The starting design is an antibody Fv that sits against a largely helical, acidic face of its target, an acyl carrier protein from Streptomyces.

Target sequence: MDRVQITETVRECVTELIGTTAFSDDDLLADHGLDSLAGVELTLNLEDRFDITFGDDELSFEHFSKVDTIVGLIEAKLGRTVPG

Starting design: VH: QVQLVQSGAEVKKPGSSVKVSCKASGGSFFSRPLSWVRQAPGQGLEWMGWIFDVLGILNYAQKFQGRVIITADESSNTAYMELNSLKSEDTAVYYCAKGPDRESGDRFGASPHNFPIWGQGTMVTVSS VL: DIVLTQTPLSLPVSLGDQASISCRSSQSPKPFSRSNYVHWYLQKPGQSPKLLIYKFDYQFSGVPDRFSGSGSGTDFTLKISRVEAEDLGVYFCSQLQRPLIHTFGAGTKLELK

HC and LC mark the antibody's heavy and light chains, each numbered sequentially. HC CDR-H2 covers a hydrophobic patch of target Leu37, Val40, Leu59 and Phe61, while CDR-H3 and CDR-L3 meet at target Leu44. Basic side chains from both chains pair with target Glu16, Glu41, Glu47, Asp48 and Asp51.

Nothing here is measured: the structures are predictions, and each change in binding reflects how a model rates the predicted interface. The working design is the leading sequence at each point, initially the starting one.

## Candidate 1

What happens with LC Tyr37 to His and LC Arg98 to Glu?

Result: The calculation strongly disfavors the pair and cannot place the antibody reliably. In the working design, Arg98 forms a salt bridge with target Glu41, while Tyr37 only grazes the target. A glutamate facing Glu41 would plausibly turn attraction into repulsion.

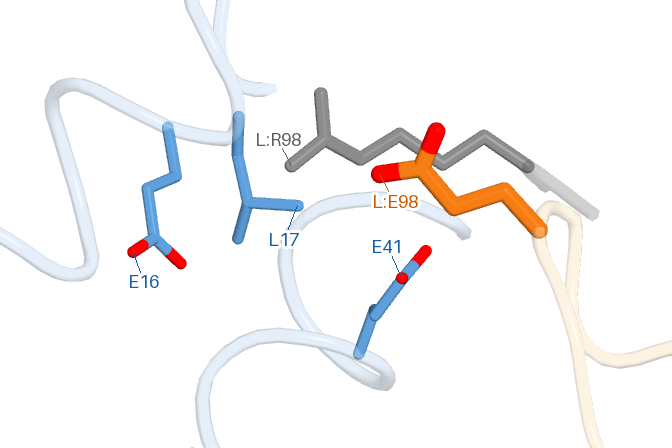
LC Arg98 to Glu near target Glu16, Leu17 and Glu41, with the old side chain gray, the new one orange and target residues blue. Each close-up shows one of several predicted models, with close polar atoms joined by dashes; the description keeps to bonds found in a majority of the models.

## Candidate 2

How do HC His113 to Ser and LC Phe32 to Asn fare?

Result: Predicted affinity is lower. Ser113 gives up histidine's contact with target Leu44 and its hydrogen bond to Asn45. Asn32 only brushes target Glu16, where the phenyl ring rests firmly. Both replacements are smaller and probably leave surface uncovered.

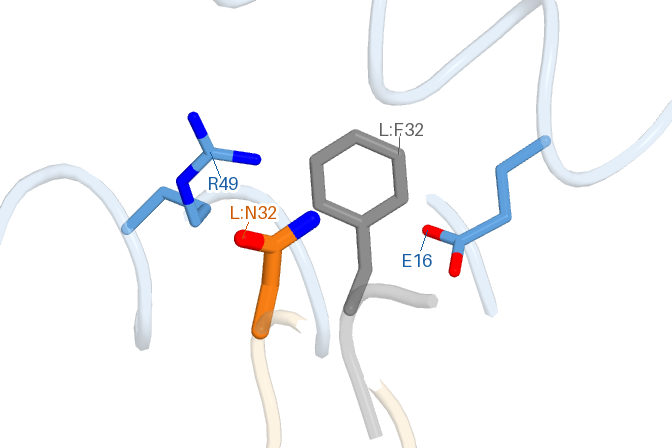
LC Phe32 to Asn near target Glu16 and Arg49, with the old binder overlaid on the new pose.

## Candidate 3

What follows from HC Ile57 to Tyr with LC Leu100 to Asn?

Result: Predicted affinity falls sharply, and the pose becomes uncertain. Ile57 normally lies against target Val40 and Phe61, and Leu100 against target Val40, Glu41 and Leu44. Tyrosine may be too bulky for this mostly nonpolar surface, or asparagine too polar.

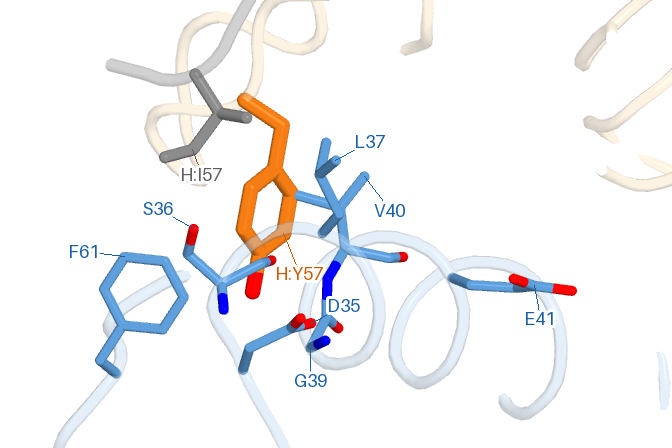
HC Ile57 to Tyr near target Leu37, Val40 and Phe61, with the variant overlaid on the earlier pose.

## Candidate 4

What do LC Arg34 to Thr and LC Leu100 to Ile do?

Result: They are heavily disfavored by the calculation, which finds no dependable pose. Threonine cannot reproduce Arg34's salt bridge to target Glu16. Isoleucine stays hydrophobic but branches nearer the backbone, which may fit poorly beside target Leu44. Either could be responsible.

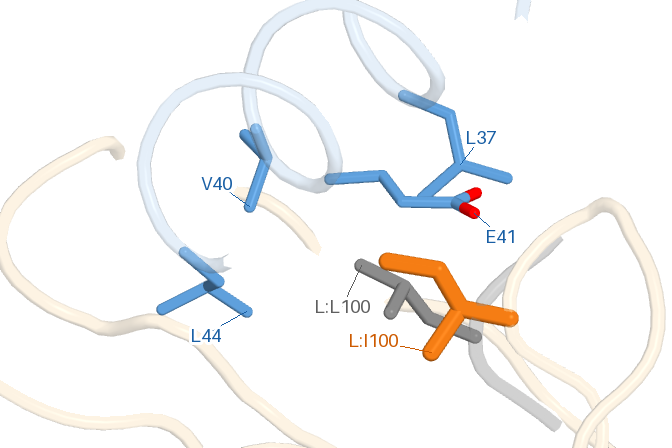
LC Leu100 to Ile near target Val40, Glu41 and Leu44.

## Candidate 5

How does HC Val54 to His combine with HC Pro112 to Arg?

Result: Predicted affinity is higher, and this becomes the working design. Where Pro112 in CDR-H3 simply touches target Leu44, arginine reaches Leu59, hydrogen-bonds to Thr43 and forms a salt bridge with Glu47. HC Arg32 switches from target Glu47 to Asp56. His54 touches target Leu59 more lightly than valine, so the added positive charge seems the likelier contributor.

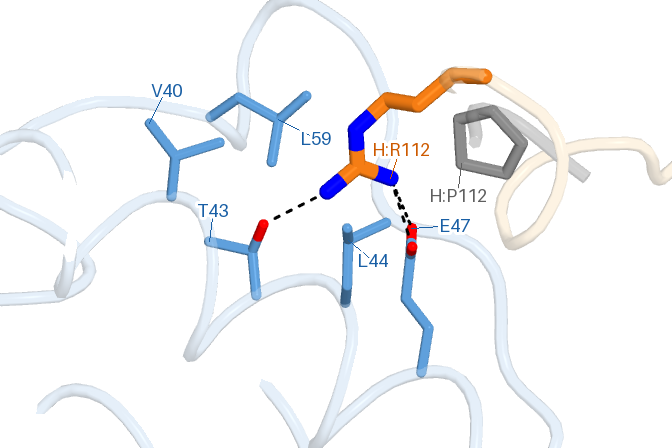
HC Pro112 to Arg near target Thr43, Glu47 and Leu59, with the old binder overlaid on the new pose.

## Candidate 6

What comes of HC Arg102 to Lys and HC Ala110 to Val?

Result: Predicted affinity is essentially unchanged, so the working design stays. Arg102 only skims target Phe54 to Asp56, and lysine keeps the charge without a lasting contact. Neither residue at HC 110 engages the target consistently.

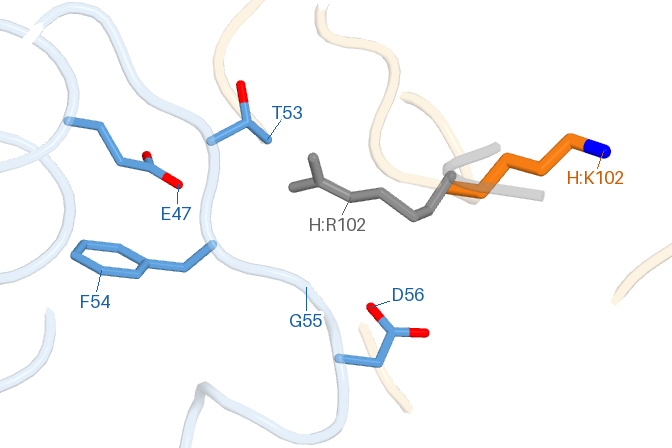
HC Arg102 to Lys near target Phe54, Gly55 and Asp56.

## Candidate 7

What is the effect of LC Pro31 to Tyr and LC Pro99 to Tyr?

Result: The calculation favors the pair, and both are carried forward. Tyr31 hydrogen-bonds to target Glu41 from a previously idle position. Tyr99 keeps the contact with target Leu37 and bonds to Glu41 through its backbone, using an NH that proline lacks. Better pairing of that carboxylate may explain the gain, even though HC Arg112 loses its hold on target Thr43 and Leu59.

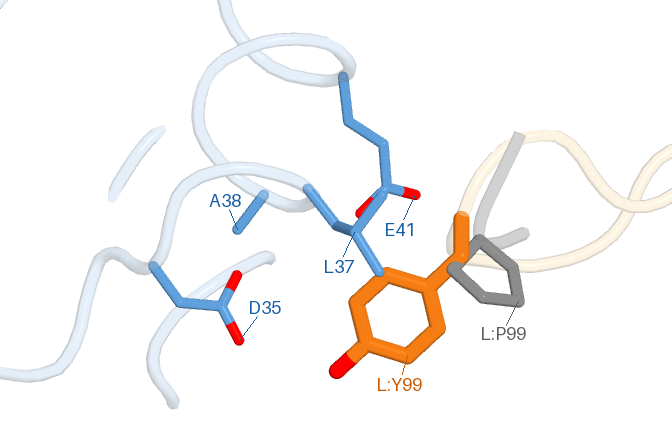
LC Pro99 to Tyr near target Leu37, Ala38 and Glu41.

## Candidate 8

What happens with LC Phe32 to Gly and LC Arg98 to Tyr?

Result: Predicted affinity is much lower. Phe32 by now spans target Glu16, Leu17, Glu41 and Asn45, whereas glycine hardly reaches Glu16. Tyr98 makes only glancing contacts and cannot form the salt bridge to target Glu41. The LC probably suffers from losing both packing and charge.

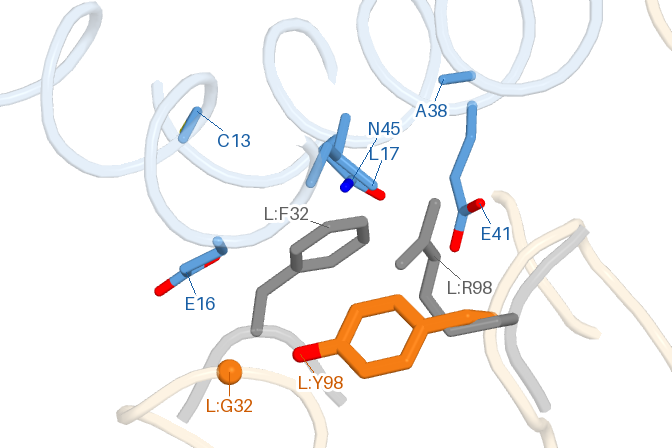
LC Phe32 to Gly and LC Arg98 to Tyr near target Glu16, Leu17, Glu41 and Asn45.

## Candidate 9

How do HC Pro33 to Ser and HC Arg102 to Glu fare?

Result: This candidate is disfavored by the calculation. Ser33 loses proline's contact with target Leu44. Position 102 shifts from target Thr53 to Gly55, bringing its new negative charge close to Asp56. Since lysine is tolerated there, repulsion is a plausible contributor, alongside the lost packing.

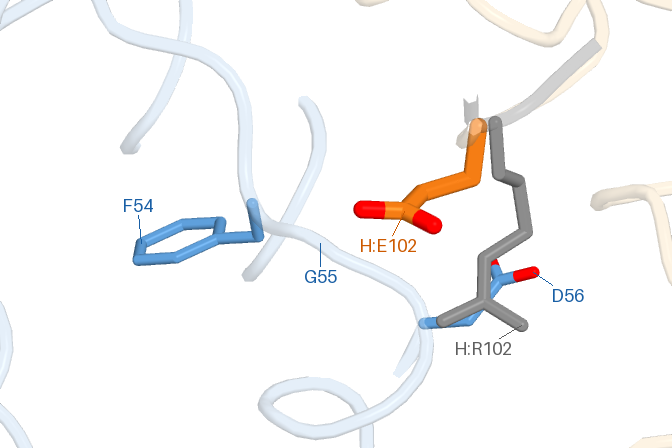
HC Arg102 to Glu near target Gly55 and Asp56, with the old binder overlaid on the new pose.

## Candidate 10

What follows from HC His54 to Lys with HC Ile57 to Val?

Result: Predicted affinity rises, and the working design takes both substitutions. Val57 keeps isoleucine's contacts with target Ser36, Val40 and Phe61 and adds Leu37, while HC Phe52 regains target Leu59. Lys54 gives up histidine's hydrogen bonds to the target backbone and only brushes Asp56 and Leu59. The smaller valine may let CDR-H2 settle better, or lysine's charge may suit the acidic surroundings.

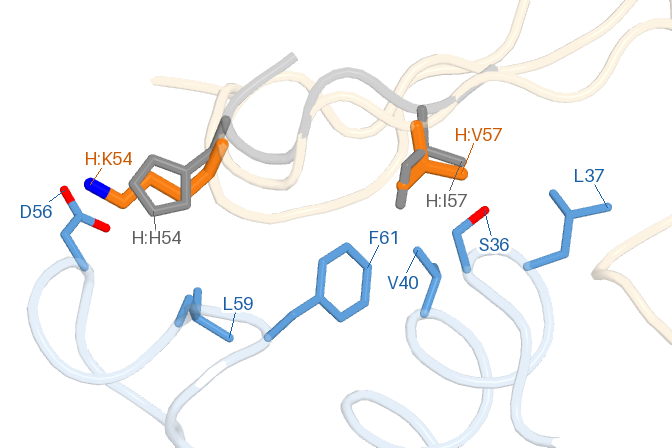
HC Ile57 to Val and HC His54 to Lys near target Leu37, Val40, Asp56, Leu59 and Phe61.

## Candidate 11

What do LC Tyr31 to Gln and LC Arg98 to Met do?

Result: They lower predicted affinity. Gln31 drops tyrosine's hydrogen bond to target Glu41. Methionine is long and flexible like arginine, but supplies neither the salt bridge to Glu41 nor the hydrogen bond to the backbone of target Leu17. Length alone appears insufficient.

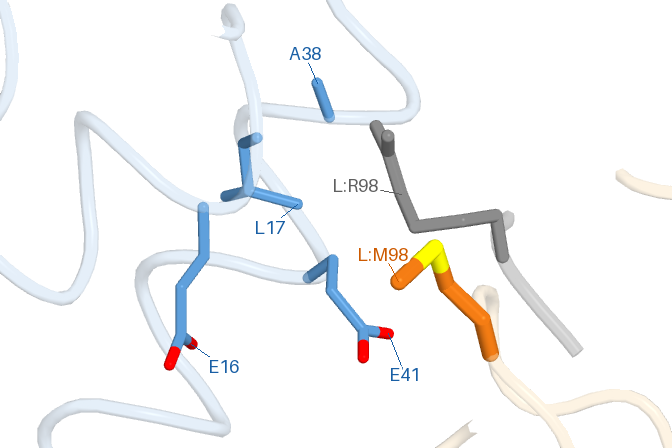
LC Arg98 to Met near target Leu17 and Glu41.

## Candidate 12

How does LC Arg98 to Ile combine with LC Tyr99 to Gln?

Result: The calculation disfavors the combination. Ile98 makes only faint contact with target Glu41 and none of arginine's polar bonds. Gln99 loses target Ala38 but retains Leu37 and the backbone bond to Glu41, which makes position 98 the stronger suspect.

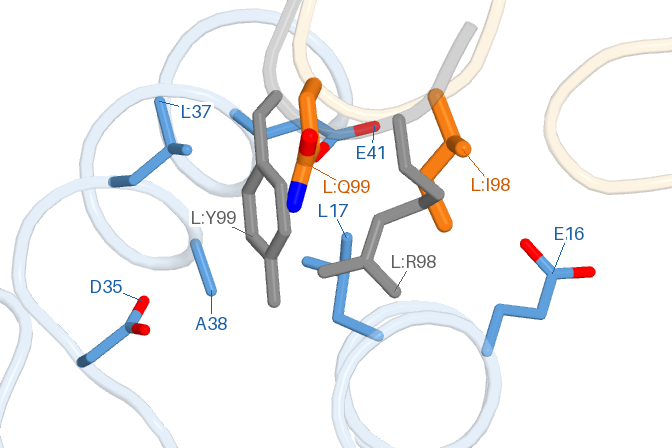
LC Tyr99 to Gln and LC Arg98 to Ile near target Leu17, Leu37, Ala38 and Glu41.

## Candidate 13

What comes of HC Leu55 to Ile and LC Tyr37 to His?

Result: Predicted affinity goes down. Ile55 keeps target Phe61 but trades Ser60 for Val40. His37 lacks the hydrogen bond that tyrosine now makes to target Asp48, and HC Arg112 slips off target Leu44. These contacts do not single out a cause.

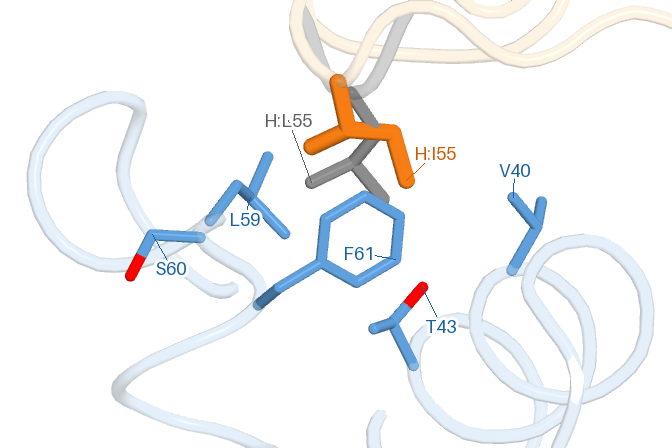
HC Leu55 to Ile near target Val40, Ser60 and Phe61.

## Candidate 14

What is the effect of HC His113 to Ser and LC Tyr37 to Asn?

Result: The calculation is indifferent, and neither is adopted. Ser113 loses target Leu44, Asn45 and Asp48, and Asn37 loses the bond to Asp48. LC Ser33 picks up a hydrogen bond to target Asn45, perhaps compensating. This tolerance casts suspicion on the other substitutions in candidates 2 and 13, though the backgrounds or replacements differ.

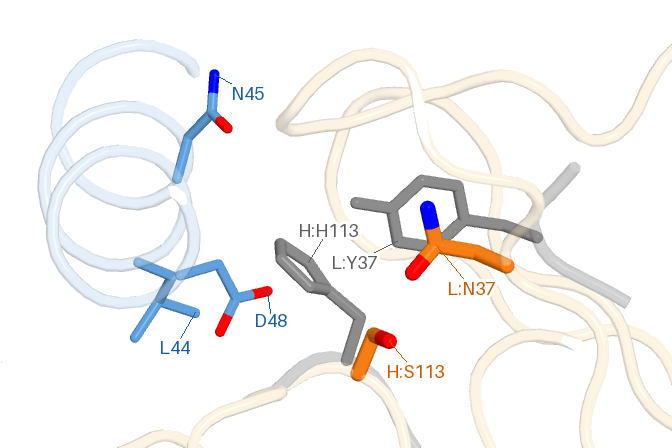
HC His113 to Ser and LC Tyr37 to Asn near target Leu44, Asn45 and Asp48.

## Candidate 15

What happens with HC Ser31 to Gly and LC Arg98 to Trp?

Result: A large drop in predicted affinity follows. Glycine removes the hydroxyl that bonds to target Asp56. Trp98 still lies against target Leu17 but loses the hydrogen bond to its backbone and the salt bridge to Glu41. Aromatic bulk again seems a poor stand-in for charge.

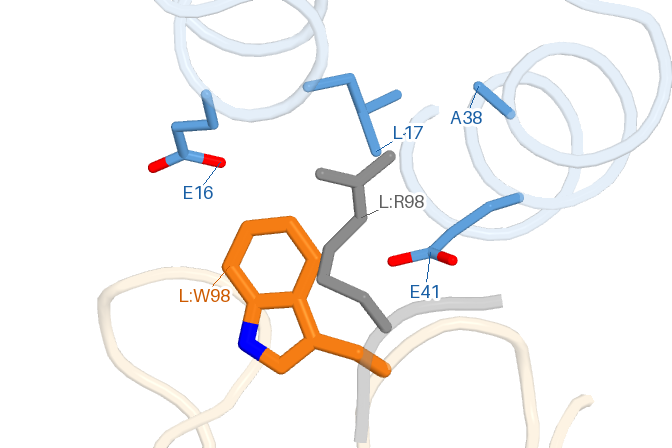
LC Arg98 to Trp near target Leu17 and Glu41.

## Candidate 16

How do HC Arg32 to Leu and HC Arg102 to Lys fare?

Result: Predicted affinity holds level, and the working design is kept. Lys102 touches target Thr53 as arginine does. Leu32 forfeits a salt bridge to target Glu47, so that bridge appears dispensable, perhaps offset by new contacts from HC Leu55 to target Leu59 and from HC Phe108 to target Thr53.

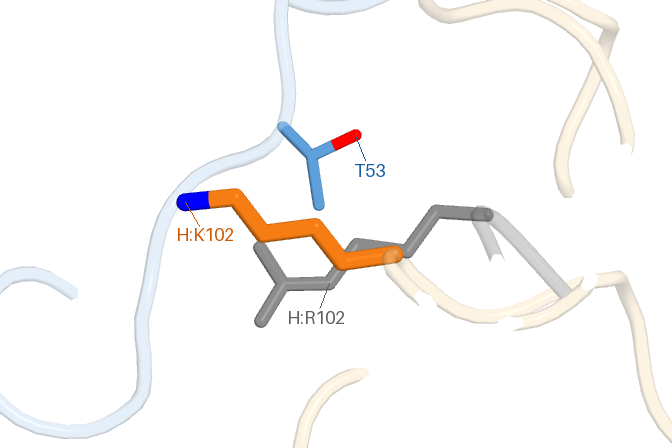
HC Arg102 to Lys beside target Thr53.

## Candidate 17

What follows from HC Phe52 to Ile with LC Leu100 to Ser?

Result: Lower affinity is predicted. Ile52 keeps target Val40 but no longer reaches Leu59, and Ser100 only grazes target Glu41 and Leu44. HC Pro33 and Arg112 also lose target Leu44, suggesting that the hydrophobic center is less well covered.

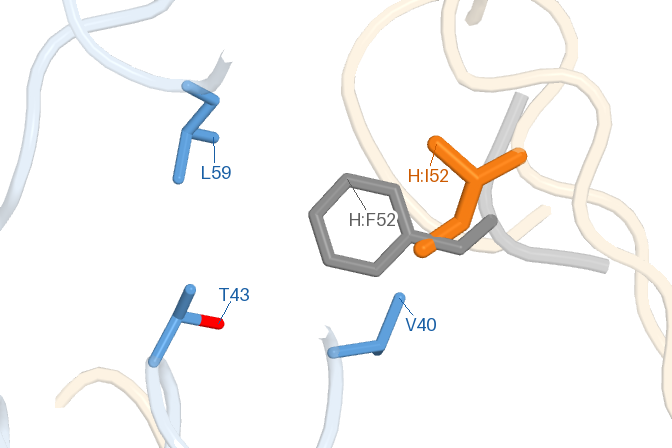
HC Phe52 to Ile near target Val40 and Leu59.

## Candidate 18

What do HC Phe108 to Trp and LC Phe32 to Leu do?

Result: The calculation rates them about even with the working design, which stays. Neither ring at HC 108 holds a persistent contact. Leu32 keeps target Glu16 and exchanges Cys13 and Asn45 for Leu17. Compared with asparagine and glycine, it suggests that nonpolar bulk is enough here, aromatic or not.

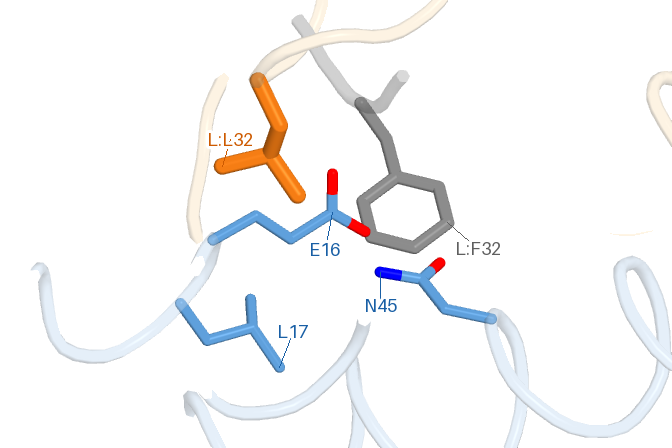
LC Phe32 to Leu near target Glu16, Leu17 and Asn45, with the old binder overlaid on the new pose.

## The final design

Candidate 10 is the best overall, with a confidently modelled interface and much higher predicted affinity than the start. It carries HC Val54 to Lys, Ile57 to Val and Pro112 to Arg, plus LC Pro31 to Tyr and Pro99 to Tyr.

Final design: VH: QVQLVQSGAEVKKPGSSVKVSCKASGGSFFSRPLSWVRQAPGQGLEWMGWIFDKLGVLNYAQKFQGRVIITADESSNTAYMELNSLKSEDTAVYYCAKGPDRESGDRFGASRHNFPIWGQGTMVTVSS VL: DIVLTQTPLSLPVSLGDQASISCRSSQSPKYFSRSNYVHWYLQKPGQSPKLLIYKFDYQFSGVPDRFSGSGSGTDFTLKISRVEAEDLGVYFCSQLQRYLIHTFGAGTKLELK

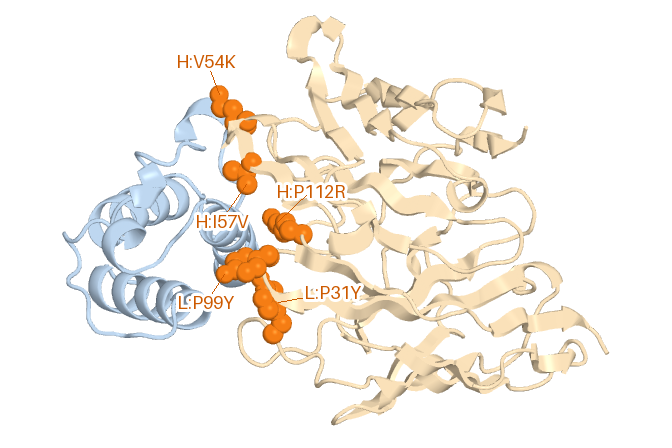
The final complex, with the target pale blue, the binder pale orange and side chains that differ from the start as orange spheres.

## What this target wants

Substitutions come in pairs, so single-position preferences are inferences. The predictions most consistently favor polar partners for target Glu41: arginine at LC 98, tyrosine at LC 31 and a backbone NH at LC 99. Every candidate that replaces LC Arg98 is disfavored, whether the replacement is acidic, aliphatic or aromatic.

Over target Leu37, Val40, Leu44, Leu59 and Phe61, the predictions favor well-fitted nonpolar side chains: HC Phe52, Leu55 and Val57, and LC Leu100, whose replacements all accompany losses. LC 32 accepts phenylalanine or leucine. Near target Glu47 and Thr53, they favor a long basic side chain at HC 112, while HC Arg32, HC His113 and LC Tyr37 appear more negotiable.

The calculation argues against placing acids near target Glu41 or Asp56, adding bulk at HC 57, or putting small or polar residues at LC 32 and LC 100.